Nanobody variants against a Bacteroidales HU domain-containing protein

The target is an HU domain-containing protein from Bacteroidales.

Target sequence: MISYFIELNEYKPQNRKCAEMAEFANQFGNTLCPDKISFDAFKTELEAKVKELNEKYPKTMPLKISSGIGFIHIDQDTKTHNNGCDKPVAYFFIYRVKRIYRFSERPQIEKKGGAE

Starting nanobody (VHH), numbered sequentially along the chain: QVQLVESGGGLVQPGGSLRLSCAASGFILSSSYFRMVGWFRQAPGQGLEAVAAIPSRGGRTYYADSVKGRFTISRDNSKNTLYLQMNSLRAEDTAVYYCAALLLTSSGGYDAELYWGQGTLVTVSS

Co-folded model of the target and the binder:
């Protein structure tokens, strides 16, 4: 079973919409999702919050969420609305945690087919 | 081998202070292979809570809302050691505190292993 560790980079918000997004995002930083179901729920919560904030503050630069392997990015969509580069609001880095080691559970290096 | 050894726990009165240390070996805190190093805690019958962390990338130091303004995480790269300064301690801070590190295992940057130590007990009681 693979867990997902969520690392968050925050950026200084320049408006209330971004500040509310950053505050929401902050609750997920440095957390561990124990499985794929809980990780997918986290993504869904982010998407819903982006939609909610864009509806709440429709005159402020819209937020955009995008994702790929190992990341979820929330940006101000400056590219569409200001002919510039998107400006980061919250960038998540997602790590697949293959194993969790306690102090006494050290890895063994496997070189020749499965001995530990 | 990667190893994290916590120390500095103990019994303290409410309002008191403690400084936890985490000595790392088997990796270097200044290395590009780590992505996070920090402190987690677990109170009896509770889940694991992230307390404070230092990410390796462009982000700021993380603190749980329950400890902001009271706890300070720091590191000393020359001693390969992470610290947690805990001030204004409260009964709800009673827990086993674990140092943890997230280390990359592949060149792709997506797969990692989470290492943490045996823990150090902090008891806040009058």
């Amino acid at each position: 079973m693979i867990s997902y560790f969520i690392e968050l980079n925050e950026y200084k918000p320049q408006n209330r919409k971004c500040a509310e997004m950053a505050e929401f995002a902050n609750q997920f930083g440095n957390t561990l999702c124990p499985d794929k179901i809980s990780f997918d729920a986290f993504k869904t919560e982010l998407e819903a919050k982006v939609k909610e904030l864009n509806e709440k503050y429709p005159k402020t630069m819209p937020l955009k969420i995008s994702s790929g392997i190992g990341f979820i990015h929330i940006d101000q969509d400056t590219k569409t609305h200001n002919n510039g580069c998107d400006k980061p609001v919250a960038y998540f880095f997602i790590y697949r945690v293959k194993r969790i080691y306690r102090f006494s559970e050290r890895p063994q290096i496997e070189k020749k087919g499965g001995a530990e | 081998q990667v190893q994290l050894v916590e120390s500095g726990g103990g019994l303290v009165q409410p309002g008191g202070s403690l400084r936890l240390s985490c000595a790392a070996s088997g990796f270097i805190l200044s290395s590009s292979y780590f992505r996070m190093v920090g402190w987690f805690r677990q109170a009896p019958g509770q889940g694991l809570e992230a307390v404070a962390a230092i990410p390796s990338r462009g982000g700021r130091t993380y603190y749980a809302d329950s400890v902001k303004g009271r706890f300070t995480i720091s590191r000393d790269n020359s001693k390969n050691t992470l610290y947690l300064q805990m001030n204004s301690l409260r009964a709800e801070d009673t827990a086993v505190y674990y140092c943890a590190a997230l280390l990359l295992t592949s060149s792709g940057g997506y797969d990692a292993e989470l290492y943490w130590g045996q823990g150090t007990l902090v008891t806040v009681s009058s």

All structures described here, and all gains, losses and unchanged results, are computed predictions rather than measurements.

1. The first design makes two CDR3 mutations, A112Q and Y115V. In the starting binder, Ala112 forms backbone hydrogen bonds with target Arg96 and Lys98, and Tyr115 rests against target Tyr101. By the model, the variant is far less likely to bind, so the start remains the incumbent, or best design so far. No reliable pose emerges. Glutamine may crowd the closely paired backbones, or valine may cover Tyr101 poorly, but the two effects cannot be separated.

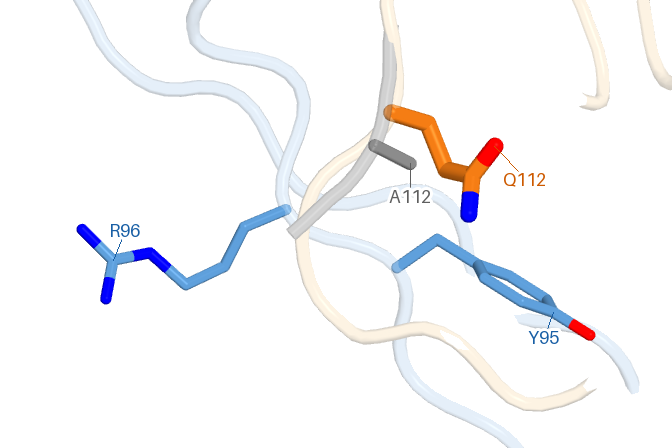
A112Q near target Tyr95 and Arg96, with the old side chain in gray, the new one in orange and target residues in blue. Only one of the repeated predictions is pictured each time, with dashes for its possible hydrogen bonds; the description keeps to bonds found in a majority of the models.

2. S56T in CDR2 is paired with E113D in CDR3. Ser56 only grazes target Glu7, while Glu113 lies against target Arg99 and Tyr101 and hydrogen-bonds to the latter. The pair is predicted to strengthen binding, and both mutations are kept. Thr56 stays marginal, whereas Asp113 hydrogen-bonds to the Arg99 backbone and still touches Tyr101. Binder Gly58, Tyr62 and Tyr63 also gain contacts at target Asn9 or Asn26. The shorter acid may suit the target backbone better, although neither mutation is tested alone.

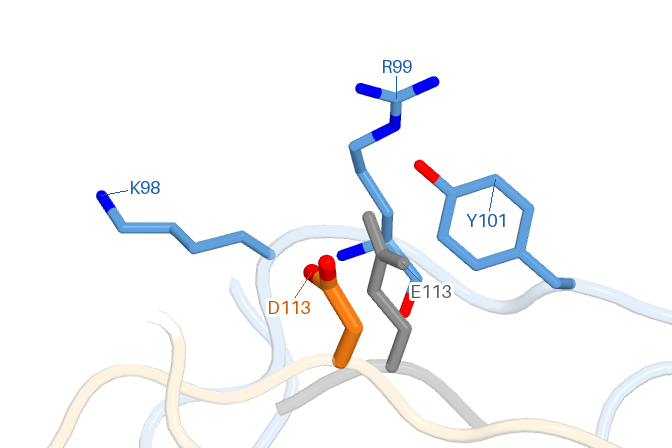
E113D beside target Lys98, Arg99 and Tyr101.

3. P55Y replaces a CDR2 proline that makes only glancing contact with target Glu7 and Asn9. The model finds this design more likely to bind, and it becomes the incumbent. Tyr55 lies against target Glu7 and Asn30 and hydrogen-bonds to Asn30, plausibly because its ring and hydroxyl reach a polar surface that proline cannot. The pose shifts too: binder Arg60 gains a salt bridge to target Glu7 and a hydrogen bond to the Leu8 backbone, binder Leu114 meets target Leu32, and binder Gly58 and Tyr62 give up some contacts.

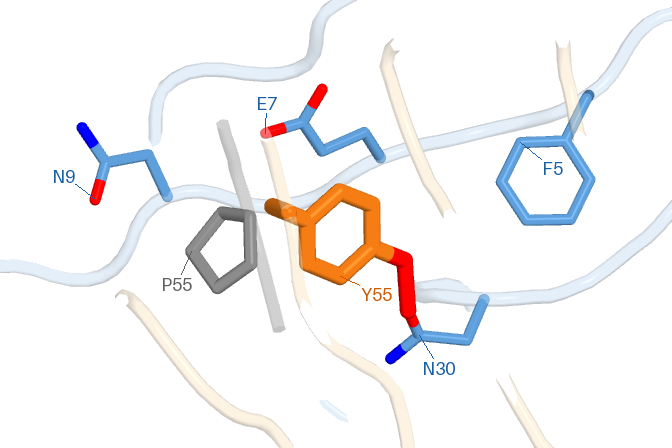
P55Y with target Phe5, Glu7, Asn9 and Asn30.

4. In CDR1, R35L changes an arginine that leans on target Tyr95. Predicted binding weakens sharply, and Arg35 stays. Leu35 touches both Tyr95 and target Phe5, but binder Phe40 loses Phe5, binder Leu102 loses Tyr95, and the CDR2 salt bridges rearrange. Leucine may disturb its neighbors' packing, and it also removes a positive charge near acidic target Glu7.

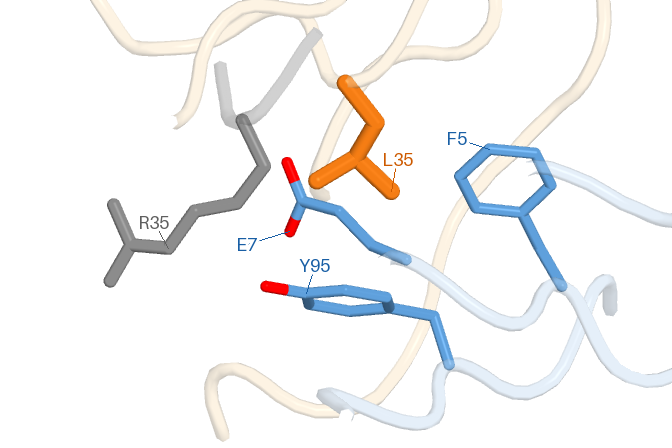
R35L among target Phe5, Glu7 and Tyr95.

5. This design combines A112K and L114W. Ala112 pairs with the backbone of target Arg96 and Lys98; Leu114 does likewise with target Arg99 and Tyr101, while its side chain meets target Leu32 and Ile100. The result is much less likely to bind, by the model, and is dropped. The binder cannot be placed with confidence. One or both larger side chains may prevent CDR3 from lying along the target strand.

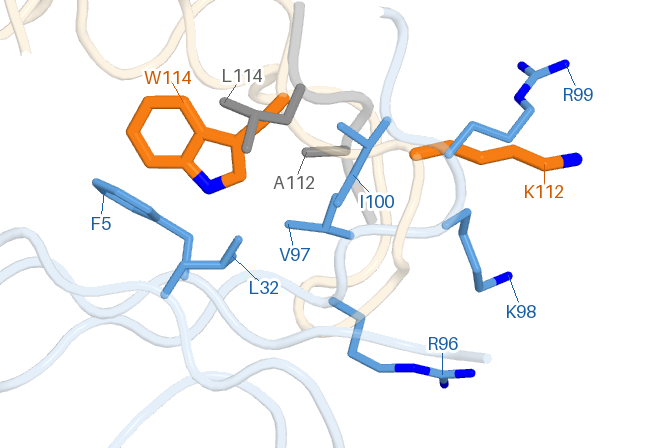
L114W and A112K laid onto the earlier design's pose, near target Phe5, Leu32 and Arg96 through Ile100.

6. Y55N comes with the CDR3 mutation L102W. Tyr55 contacts target Glu7 and Asn30, and Leu102 sits against target Phe5 and Tyr95. Together they are predicted to weaken binding greatly, leaving the incumbent in place. There is no dependable pose from which to read new contacts. Tryptophan may be too bulky beside the target's aromatic rings, and the loss of the tyrosine could also contribute.

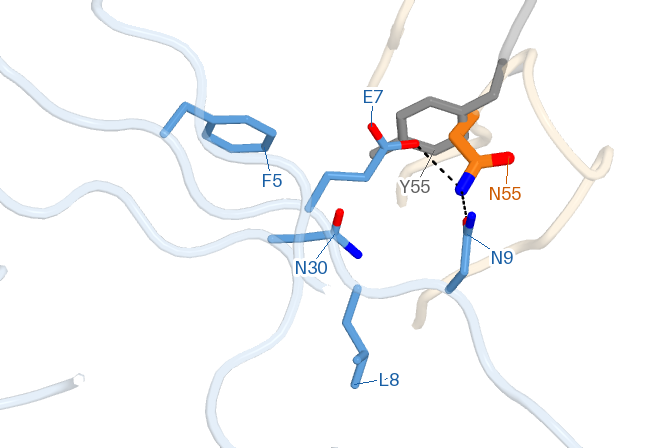
Y55N near target Phe5, Glu7, Leu8, Asn9 and Asn30.

7. Y55N is now joined by L102I, again replacing the tyrosine at target Glu7 and Asn30 and the leucine at target Phe5 and Tyr95. Binding is far less likely in the model, and neither mutation is kept. Asn55 hydrogen-bonds to target Glu7 and Asn9 but does not reach Asn30, while Ile102 keeps the leucine's partners. The pose moves, and binder Arg60 loses its links to target Glu7 and Leu8. The disturbed CDR2 network may be responsible, though isoleucine's different branching cannot be excluded.

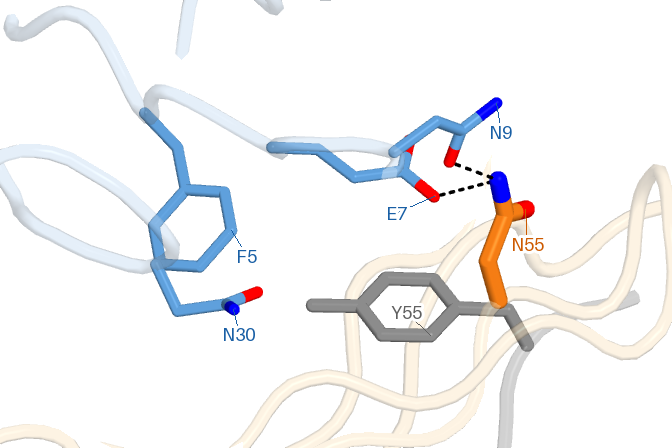
Y55N with target Phe5, Glu7, Asn9 and Asn30.

8. L104M alters a CDR3 leucine that contacts target Tyr95. Predicted binding is essentially unchanged, so the incumbent keeps Leu104. Met104 meets the same tyrosine, which suggests that either of these similarly sized hydrophobic side chains can cover the ring.

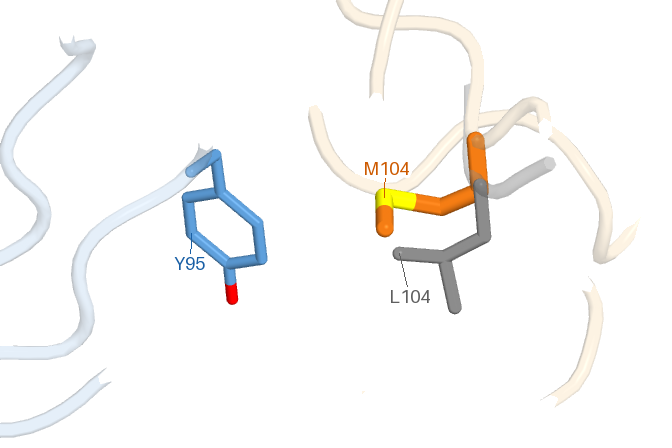
L104M next to target Tyr95.

9. M36S in CDR1 accompanies Y110S in CDR3. Met36 touches target Phe5. Tyr110 lies over target Ile69 and Gly70, hydrogen-bonds to the Ile69 backbone, and pairs its own backbone with target Arg96. The model predicts much weaker binding, and the design is set aside. In a shifted pose, Ser36 hardly reaches Phe5, Ser110 retains only the backbone pairing, and binder Arg60 loses its bond to target Leu8. Serine is probably too small to supply the packing at one or both sites.

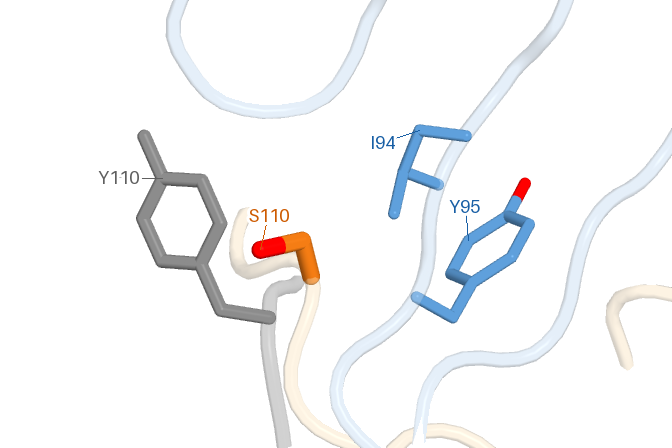
Y110S near target Ile94 and Tyr95, with the old binder laid onto the new pose.

10. L114Q replaces the leucine that contacts target Leu32 and Ile100 and bonds through its backbone to target Arg99 and Tyr101. This mutation alone makes the design far less likely to bind, by the model, and Leu114 stays. Gln114 preserves the backbone bonds and the Ile100 contact but loses Leu32, and binder Phe40 parts from target Phe5. A polar amide seems a poor match for this hydrophobic patch, even with the backbones still paired.

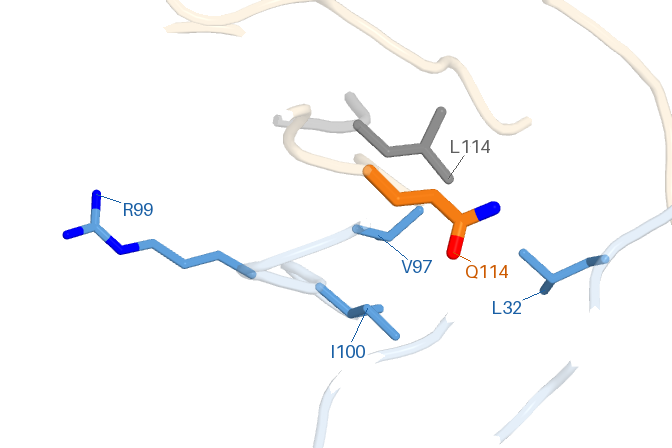
L114Q among target Leu32, Val97, Arg99 and Ile100.

11. L102K and Y110W change the leucine on target Phe5 and Tyr95 and the tyrosine on target Ile69 and Gly70. A large loss in predicted binding follows, and the incumbent stands. The model settles on no convincing pose. Burying a lysine's charge in a hydrophobic site is a plausible cost, but the tryptophan's share is unknown.

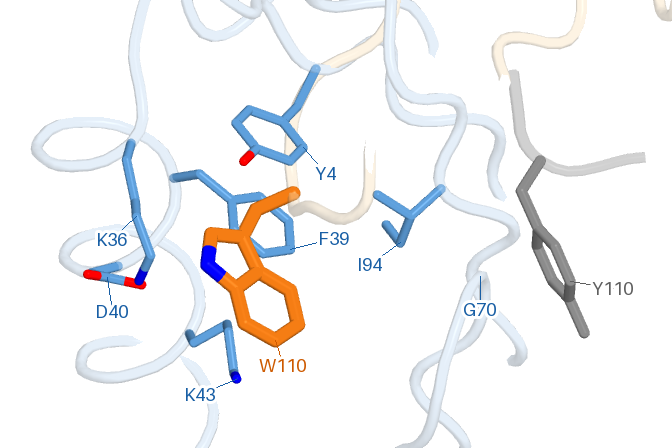
Y110W laid onto the earlier design's pose, with target residues including Tyr4, Phe39, Gly70 and Ile94.

12. D111Q neutralizes a CDR3 aspartate that forms salt bridges with target Arg96 and Lys98. By the model, the design is about as likely to bind as the incumbent, which retains Asp111. Gln111 loses the bridges and only brushes Arg96. Such ion pairs may add little net benefit when water can solvate the separated charges about as well.

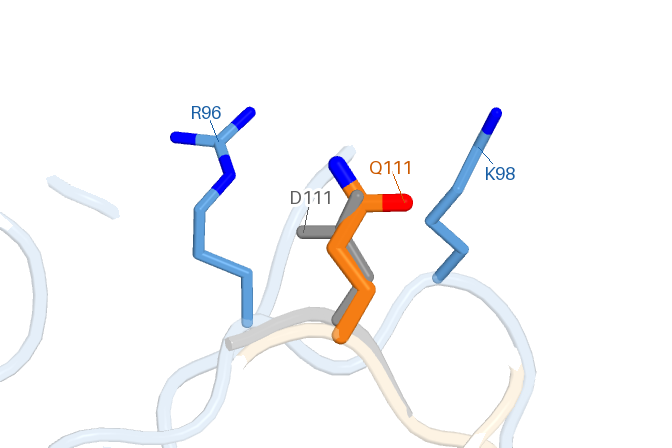
D111Q beside target Arg96 and Lys98.

13. R60N is combined with Y110L. Arg60 forms a salt bridge with target Glu7 and bonds to the target Leu8 backbone, while Tyr110 engages target Ile69, Gly70 and Arg96. These mutations are predicted to weaken binding severely and are discarded. The pose shifts, and Asn60 is left with faint contact to target Asn9. Leu110 keeps the packing and backbone pairing but lacks the hydrogen bond to Ile69. Losing the arginine's reach and charge may matter, though this design does not isolate it.

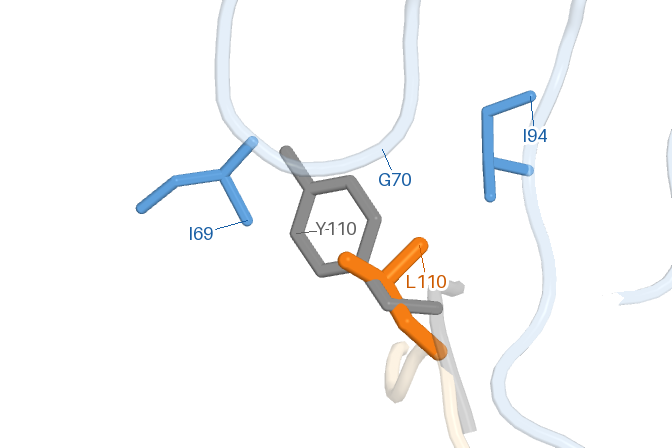
Y110L with target Ile69, Gly70 and Ile94.

14. G108D and Y110R both fall in CDR3. Gly108 has no consistent target contact, and Tyr110 covers target Ile69 and Gly70 while pairing with target Arg96. The design is more likely to bind, by the model, and takes over as incumbent with both mutations. In an adjusted pose, Arg110 keeps contact with Ile69 and the backbone pairing, yet brings its positive charge close to that of Arg96. Asp108 finds no lasting partner on the target. These contacts do not explain the gain.

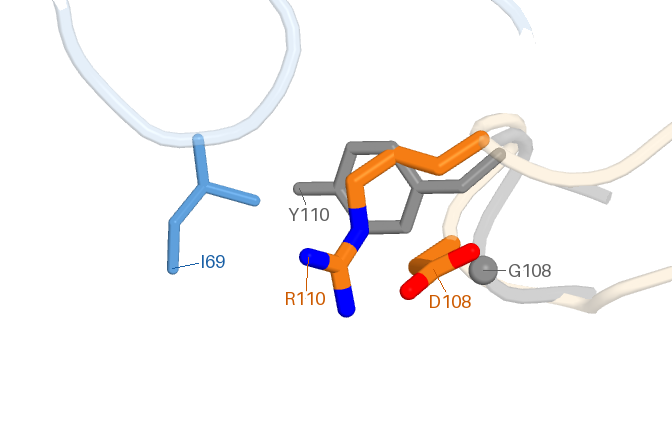
Y110R and G108D with target Ile69, the old binder laid onto the new pose.

15. G26E in CDR1 is paired with the reversion R110Y. Gly26 makes no regular contact with the target, and Arg110 touches target Ile69 and pairs with target Arg96. Predicted binding stays level, so the incumbent keeps Gly26 and Arg110. Glu26 does not engage the target, Tyr110 regains target Gly70, and binder Arg35 loses a salt bridge to target Glu7 and a hydrogen bond to target Tyr95. Tyrosine and arginine thus seem comparable at 110 when Asp108 is present, unless G26E masks a difference.

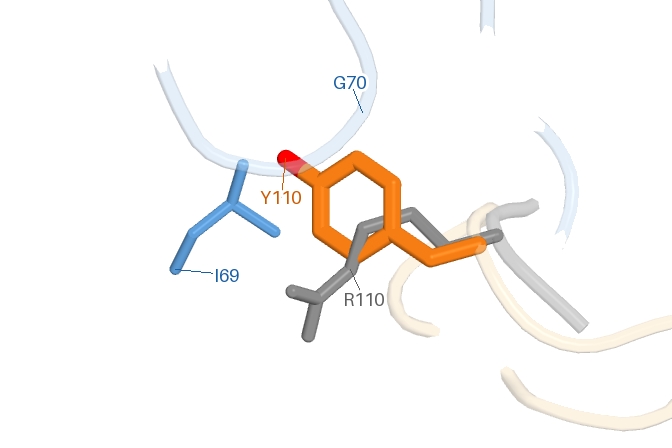
R110Y beside target Ile69 and Gly70.

16. L102F puts an aromatic ring in place of the leucine against target Phe5 and Tyr95. The model makes binding much less likely, and the mutation is not kept. Phe102 touches Phe5 and target Val97 but leaves Tyr95. As the pose shifts, binder Arg60, Asp113 and Leu114 lose contacts with target Asn9, Arg99 and Leu32, respectively. The site appears to select for shape as well as hydrophobicity, consistent with the paired designs carrying tryptophan, isoleucine or lysine here.

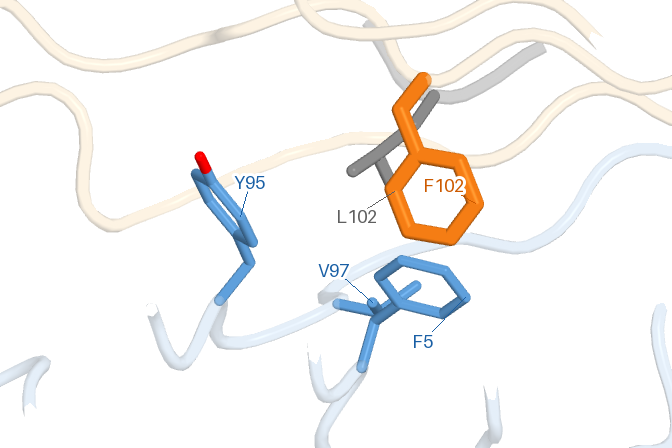
L102F among target Phe5, Tyr95 and Val97.

Design 14 is the best overall. It carries P55Y, S56T, G108D, Y110R and E113D, has a confidently modelled interface, and is predicted to be far more likely to bind than the start.

Final sequence: QVQLVESGGGLVQPGGSLRLSCAASGFILSSSYFRMVGWFRQAPGQGLEAVAAIYTRGGRTYYADSVKGRFTISRDNSKNTLYLQMNSLRAEDTAVYYCAALLLTSSDGRDADLYWGQGTLVTVSS

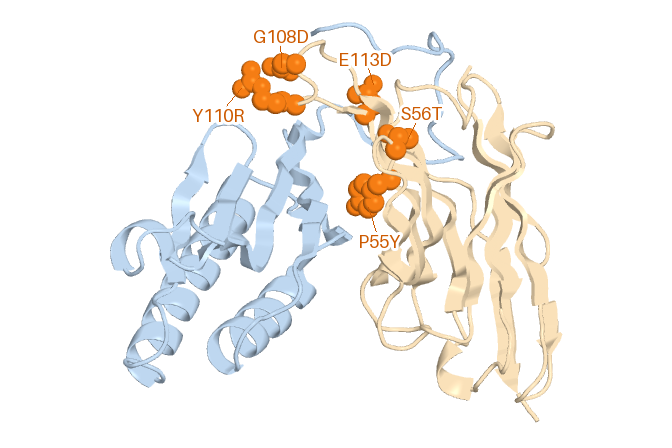
The whole final complex, with the target in pale blue, the binder in pale orange and side chains that differ from the start as orange spheres.

Against this target, the predictions favor a binder whose backbone at positions 110, 112, 114 and 116 pairs with target Arg96 through Phe103. Single mutations give the clearest side-chain preferences: leucine at binder 102 against target Phe5 and Tyr95, hydrophobic leucine at 114 against target Leu32, arginine at 35 beside target Tyr95 and Glu7, and tyrosine at 55 reaching target Glu7 and Asn30. Paired mutations give more tentative support to the binder's small Ala112, short acidic Asp113, positive Arg60, hydrophobic Met36 and aromatic Tyr115, and to arginine or tyrosine at 110. Binder position 104 tolerates methionine, and 111 can exchange its charge for glutamine. The predictions disfavor extra bulk at 102, a polar amide at 114 and leucine at 35, and, less certainly, long side chains at 112 and serine at 36 or 110.